# Side-chain replacements in a nanobody modelled against an MbcA/ParS/Xre antitoxin

Target, an MbcA/ParS/Xre antitoxin family protein from Pseudomonadaceae: MGSADGYLSAAMSLQASEVFCRLVETLDALLELYEGDLEGALRWLTAPNVVLANERPVELLATEAGTRAVQQAIHAIEYGLPV

Starting nanobody (VHH): QVQLQESGGGLVQPGGSLRLSCAASGFLSSIDIARWYRQAPGEEREFVAFINLRKDRTNYADSVKGRFTISRDNGKNTLYLQMNSLKPEDTAVYFCVALERSGNLSWGQGTQVTVSS

This is the structural model for those sequences.
Amino acid sequence: MGSADGYLSAAMSLQASEVFCRLVETLDALLELYEGDLEGALRWLTAPNVVLANERPVELLATEAGTRAVQQAIHAIEYGLPV
Amino acid sequence: QVQLQESGGGLVQPGGSLRLSCAASGFLSSIDIARWYRQAPGEEREFVAFINLRKDRTNYADSVKGRFTISRDNGKNTLYLQMNSLKPEDTAVYFCVALERSGNLSWGQGTQVTVSS
């Protein structure tokens, strides 16, 4: 190994792992917020959200900046802060 | 966007009871979950009670279990926190917070509860 194909495959695999970890972390936080109501957590994650400019939070997880916006929204809910 | 207004706070002796109200400007059916928080002077805001309005499921902080009950009246678009067997450590400003189906987070101004002899 040491070919450009191997490096590209490893880079793409690392990027996919990062997105997956952000998804798991976000869903865990939402499940805690919803006290185990998976249906409610998944709806929040997949539906347009007015505090996120009507973006779907799950789609925002594709980028680091989008993930920060989603995590800030969840943090505000967890601590009862205005968004 | 729902607006929330708390009321029902006041001064009460240890062992007494209060019922806090959280009146919503819109229908409770637009709200997924609601929580009560409290904050004593110089302390961080503390979770008190939770209700999942979709499932009628509730949960409470350990410090208030068995003494506090969260509930709702859909006809009045109002959430309640019944507080029994009050203790001095329950002294705080109490806030209600609602997460709407739309994703909006709404919170009230707070109501003071003081428990002292």

The target site included a helix-rich region bearing Leu33, Tyr34, the acidic Glu35, Asp37 and Glu39, and the basic Arg43. A loop around Val50 and a largely nonpolar C-terminal stretch, Ala76 to Val83, completed it. Initially, the binder's CDR1 and CDR2 loops faced the charged region, while CDR3 reached Val50 and shared the C-terminal stretch with framework residues.

Numbering is sequential along each chain and follows no antibody scheme. All structures and effects on binding are a model's plausible estimates, and none was measured.

## The CDR loops around target Tyr34 and Ile77

Design 1 combined R35M and L105M. Binder Arg35 had hydrogen-bonded to the backbone of target Leu33, and binder Leu105 had rested against target Ala76, Ile77 and Val83. The pair came out behind the starting nanobody in the prediction. No reliable binding pose emerged, so neither methionine could be singled out as the cause.

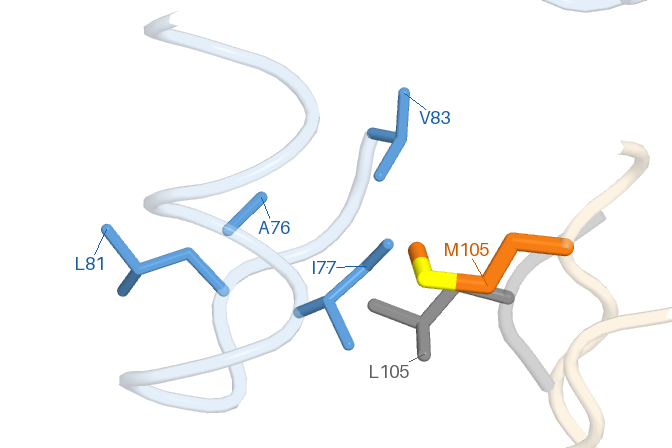
L105M near target Ala76, Ile77, Leu81 and Val83, with the old side chain in gray, the new one in orange and target residues in blue. In every panel, a dashed line is a polar contact in that particular model; some don't hold up in repeat predictions, and the text doesn't count them.

Design 2 made the replacement D32H in CDR1, where the aspartate had formed a hydrogen bond with target Tyr34 and a salt bridge with target Arg43. A weaker binder was expected. The complex could not be placed with confidence, but histidine lacks the negative charge that probably suited the neighbouring arginine.

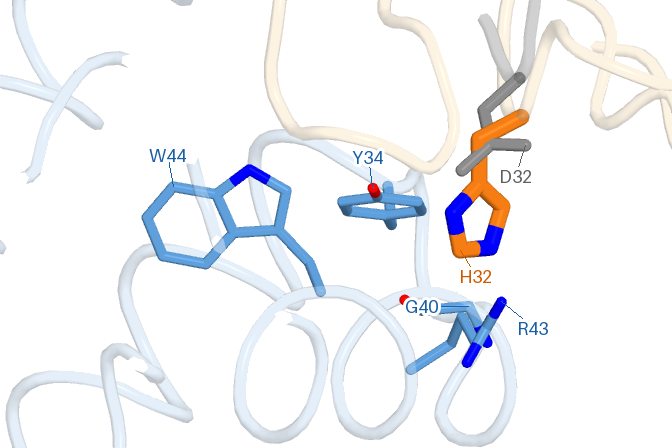
D32H with target Tyr34, Gly40, Arg43 and Trp44.

Design 3 altered CDR3 with L99R and S102L. Binder Leu99 had lain against target Tyr34 and Ile77, while binder Ser102 had touched target Val50 and shared a backbone hydrogen bond with it. The prediction put this design behind, and its pose was uncertain. Placing a charge in a nonpolar contact may have been costly, although the two replacements were not separated.

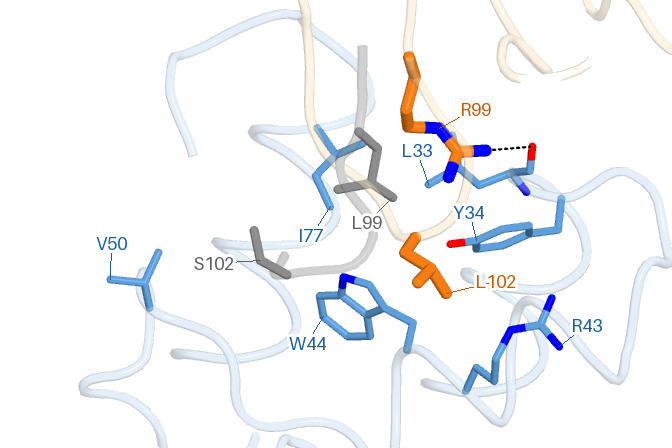
L99R and S102L with target Leu33, Tyr34, Arg43, Trp44, Val50 and Ile77.

In design 4, N52K replaced a CDR2 asparagine that had hydrogen-bonded to target Asp37. It was expected to be a weaker binder, and no dependable geometry was obtained. Although lysine complements aspartate in charge, it may have been too long for a space that suited a short amide.

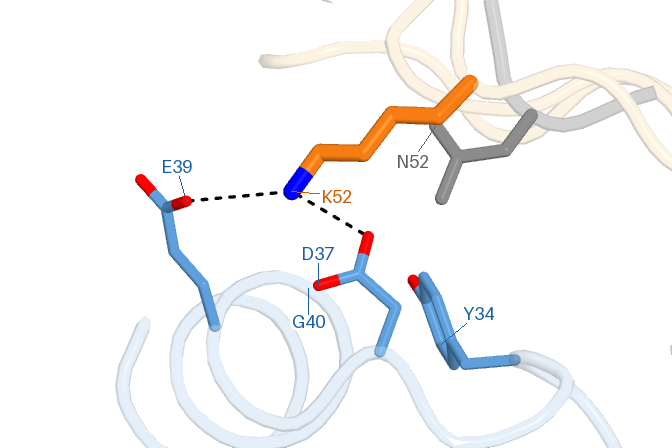
N52K with target Tyr34, Asp37, Glu39 and Gly40.

Design 5 paired D32F with I33L. Binder Asp32 had engaged target Tyr34 and Arg43, and binder Ile33 had sat against target Leu33 and Tyr34. This design also came out behind in the prediction, leaving the starting nanobody as the running best. Its contacts were unresolved, but loss of the carboxylate was a plausible cause, as with D32H.

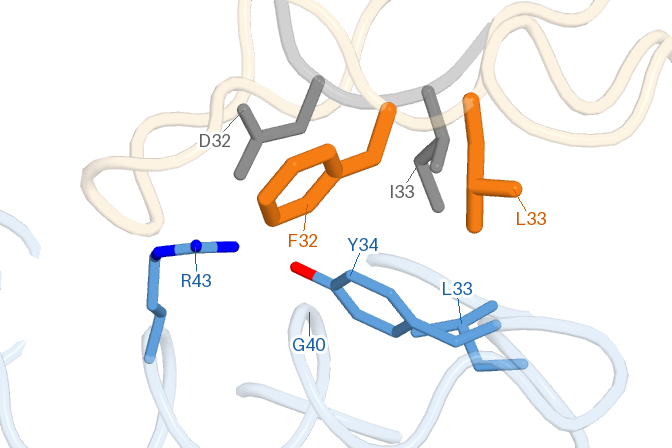
D32F and I33L with target Leu33, Tyr34, Gly40 and Arg43.

## The charged region and the Val50 loop

Design 6 introduced S30I in CDR1 and R101E in CDR3. Binder Ser30 had made no consistent contact, whereas binder Arg101 had stood close to the like-charged target Arg43. The design came out ahead in the prediction and became the running best.

Ile30 likewise found no steady partner, and Glu101 only grazed target Arg43. Elsewhere, binder Lys55 gained a salt bridge to target Asp37, binder Trp107 gained a hydrogen bond to the target Leu81 backbone, and binder Arg54 lost its bridges to target Asp37 and Glu39. Relief of charge repulsion was a reasonable explanation, though a contribution from S30I could not be excluded.

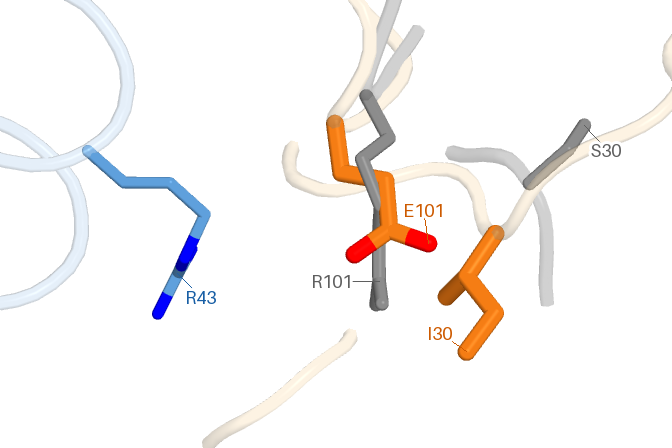
R101E and S30I, shown with target Arg43.

Design 7 added D32L and K55H to the new running best. Binder Asp32 had bonded to target Tyr34 and Arg43, and Lys55 in CDR2 had formed salt bridges with target Asp37 and Glu39. A far weaker binder was expected, with no trustworthy pose. Removing complementary charges from two loops at once may account for the size of the drop.

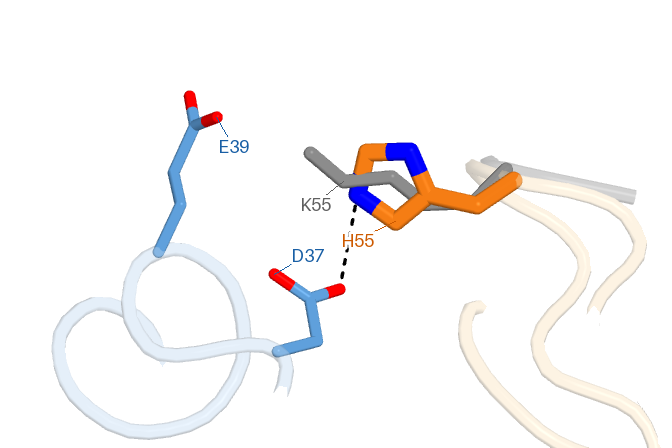
K55H with target Asp37 and Glu39.

Design 8 carried S102Y, at a binder serine that by then only brushed target Pro48, Asn49 and Val50. It came out about level in the prediction and was not kept. The tyrosine leaned on target Ala47, and binder Arg57 gained a hydrogen bond to the target Glu35 backbone, but these contacts apparently brought little net benefit.

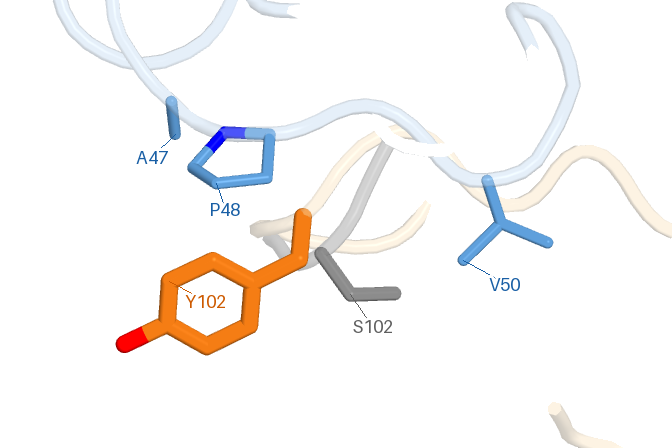
S102Y with target Ala47, Pro48 and Val50.

Design 9 combined D32E with N59K. Binder Asp32 had partnered target Tyr34 and Arg43, while Asn59 in CDR2 had touched and hydrogen-bonded to target Glu35. Predicted binding was essentially unchanged, and the running best stood.

Glu32 preserved both polar interactions and also lay against target Tyr34, consistent with a preference for an acid at this position. Binder Lys59 and Arg35 each formed a salt bridge with target Glu35. Any gain may have been offset by lost packing between binder Tyr37 and target Gly80, and between binder Leu105 and target Val83.

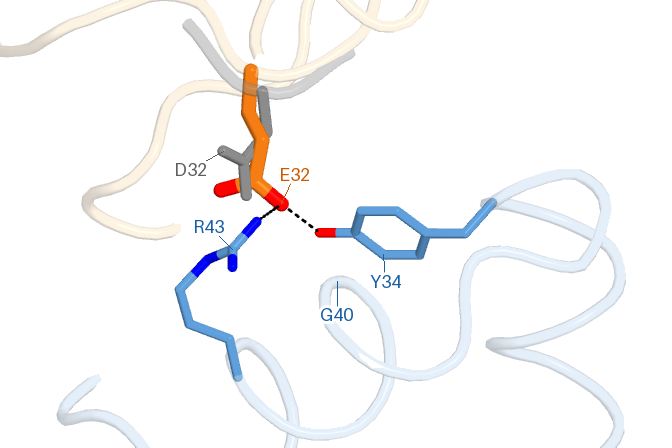
D32E with target Tyr34, Gly40 and Arg43.

Design 10 contained F50I and L99P. Phe50 in CDR2 had rested on target Tyr34 and Glu35, and Leu99 in CDR3 on target Tyr34 and Ile77. The design fell far behind in the prediction and could not be positioned reliably. Both replacements probably disturbed packing around target Tyr34, and proline, which restricts the backbone, may also have distorted CDR3.

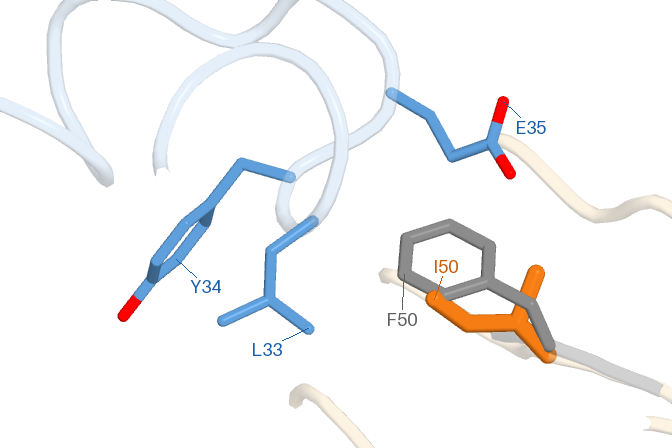
F50I, with the variant overlaid on the earlier design's pose, beside target Leu33, Tyr34 and Glu35.

In design 11, S102G removed the side chain of the binder serine that had lightly touched target Pro48, Asn49 and Val50. Neither a stronger nor a weaker binder was expected, so serine stayed. Glycine made a backbone hydrogen bond with target Val50, suggesting that this contact needed no side chain.

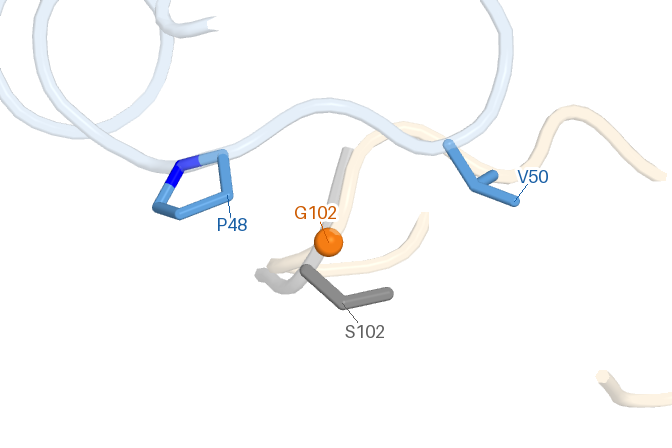
S102G with target Pro48 and Val50.

Design 12 joined K55T to S102N. Binder Lys55 had bridged to target Asp37 and Glu39, and binder Ser102 had skimmed the target's Val50 loop. This combination was expected to be a stronger binder, and both replacements were carried forward.

Thr55 made only faint contact with target Asp37, while Asn102 settled against target Val50 with a hydrogen bond between their backbones. Binder Trp107 lost its hydrogen bond to target Leu81. The lysine's salt bridges thus appeared dispensable, although this comparison alone could not assign the gain to either replacement.

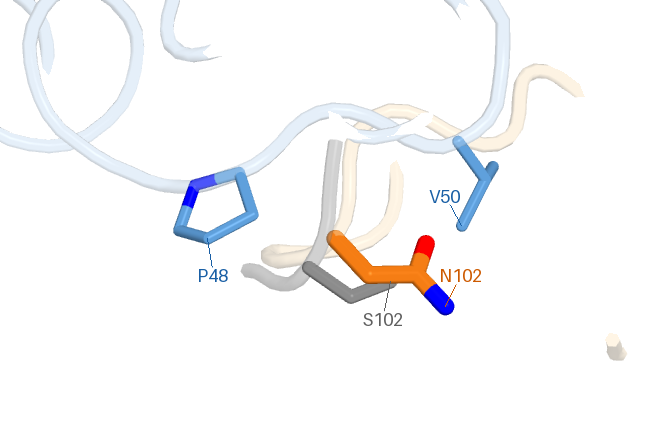
S102N with target Pro48 and Val50.

Design 13 made the replacement R54Y in CDR2, where the arginine had pressed against target Arg43 despite their like charges. It came out behind the running best in the prediction. Tyrosine kept that packing, binder Arg35 gained a salt bridge to target Glu35, and binder Leu105 lost contact with target Val83. The contacts gave no clear explanation, though a positive charge near target Asp37 and Glu39 may have been worth the repulsion.

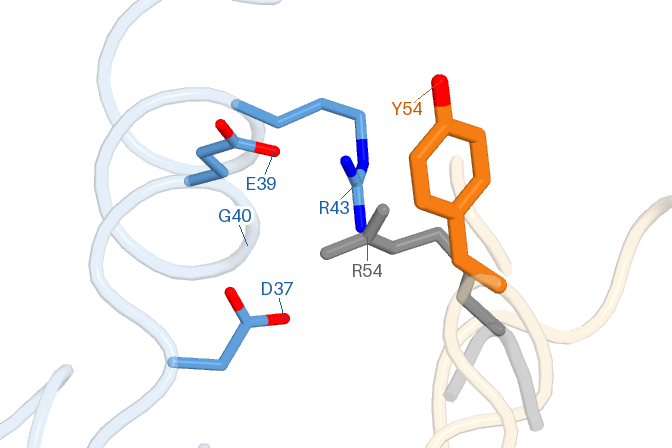
R54Y with target Asp37, Glu39, Gly40 and Arg43.

Design 14 introduced N102G, at the binder asparagine that had both packed and shared a backbone hydrogen bond with target Val50. The prediction was about even, and asparagine was retained. Glycine kept the bond but not the packing, and binder Leu105 lost contact with target Ala76. The asparagine side chain therefore seemed to add little, pointing indirectly to K55T as a source of the gain in design 12.

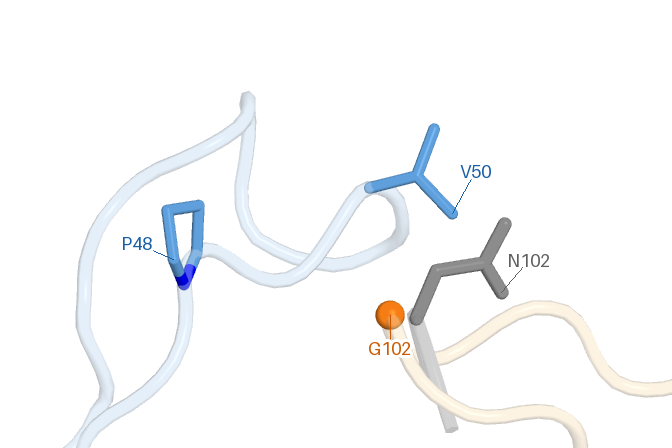
N102G with target Pro48 and Val50.

## Target Glu35 and the C-terminal stretch

In design 15, R57G removed a CDR2 arginine that had scarcely reached target Glu35. The design came out ahead in the prediction and took over as the running best. Gly57 had no consistent target contact, and framework Arg45 moved its hydrogen bond from the backbone of target Gly80 to that of Tyr79. These contacts did not explain the gain, though glycine may have allowed the loop a more favourable shape.

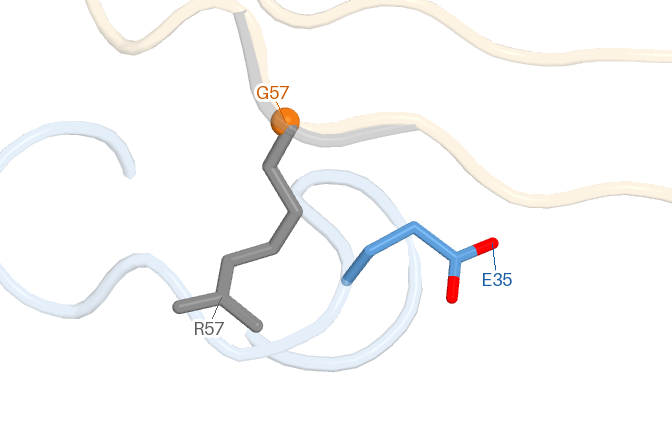
R57G with target Glu35.

Design 16 combined I33L and R35W in CDR1. Binder Ile33 had lain against target Leu33 and Tyr34, and binder Arg35 had hydrogen-bonded to the target Leu33 backbone. A stronger binder was expected, and both replacements were kept.

The new leucine held the same partners, whereas the tryptophan rested on target Leu81. Framework Tyr37 gained packing against target Leu81 and Pro82, as did binder Asp32 against target Tyr34. Binder Tyr37 and Arg45 lost hydrogen bonds to the backbones of target Glu78 and Tyr79, respectively, and binder Phe50 lost contact with target Tyr34. Fuller nonpolar coverage of the C-terminal stretch probably outweighed these losses, but neither replacement was examined alone.

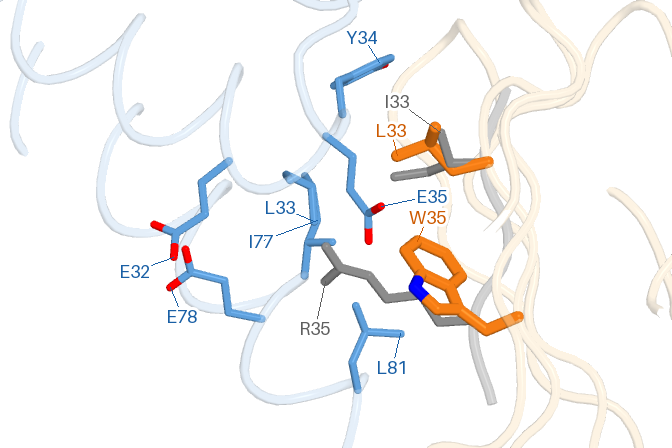
R35W and I33L with target Glu32, Leu33, Tyr34, Glu35, Ile77, Glu78 and Leu81.

## The interface as a whole

Design 16 was the best overall, carrying S30I, I33L, R35W, K55T, R57G, R101E and S102N. It came out far ahead of the starting nanobody in the prediction, with a confidently modelled interface.

Final nanobody: QVQLQESGGGLVQPGGSLRLSCAASGFLSIIDLAWWYRQAPGEEREFVAFINLRTDGTNYADSVKGRFTISRDNGKNTLYLQMNSLKPEDTAVYFCVALEENGNLSWGQGTQVTVSS

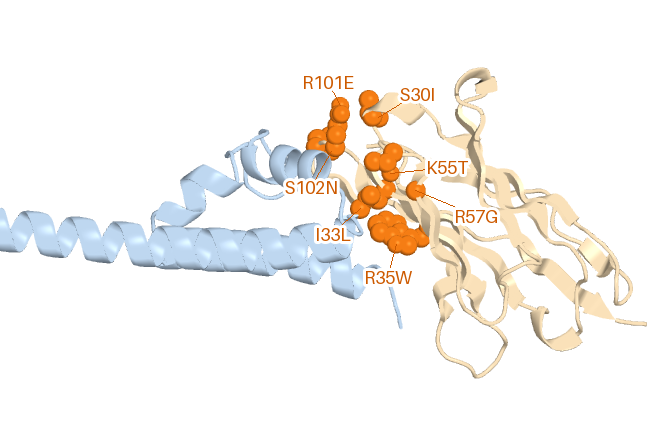
The final complex, with the target in pale blue, the binder in pale orange and side chains that differ from the start as orange spheres.

The predictions favoured a broad nonpolar face on the binder. Aliphatic Leu33, Leu99 and Leu105 together covered target Leu33, Tyr34, Ile77 and Gly80. Binder Val97 and the aromatic Trp35, Tyr37 and Trp107 met target Gly80 to Pro82, making the framework part of the interface.

Across the charged region, they favoured an acid at binder position 32, beside target Tyr34, and glutamate at 101, which held the salt bridge to target Arg43 in the final model. Binder Asn52, Arg54 and Asn59 served target Asp37, Glu39 and Glu35, with the salt bridges of Arg54 present again. Small residues suited binder positions 55 and 57, while position 102, which bonded through its backbone, accepted several side chains.

The predictions disfavoured losing the acid at binder position 32, lysine at 52 and tyrosine at 54. Arginine or proline at 99, isoleucine at 50 and methionines at 35 and 105 also belonged to designs that fell behind, although each was seen only in a pair. Adding positive charge opposite the target's acidic residues was not a dependable route to stronger predicted binding.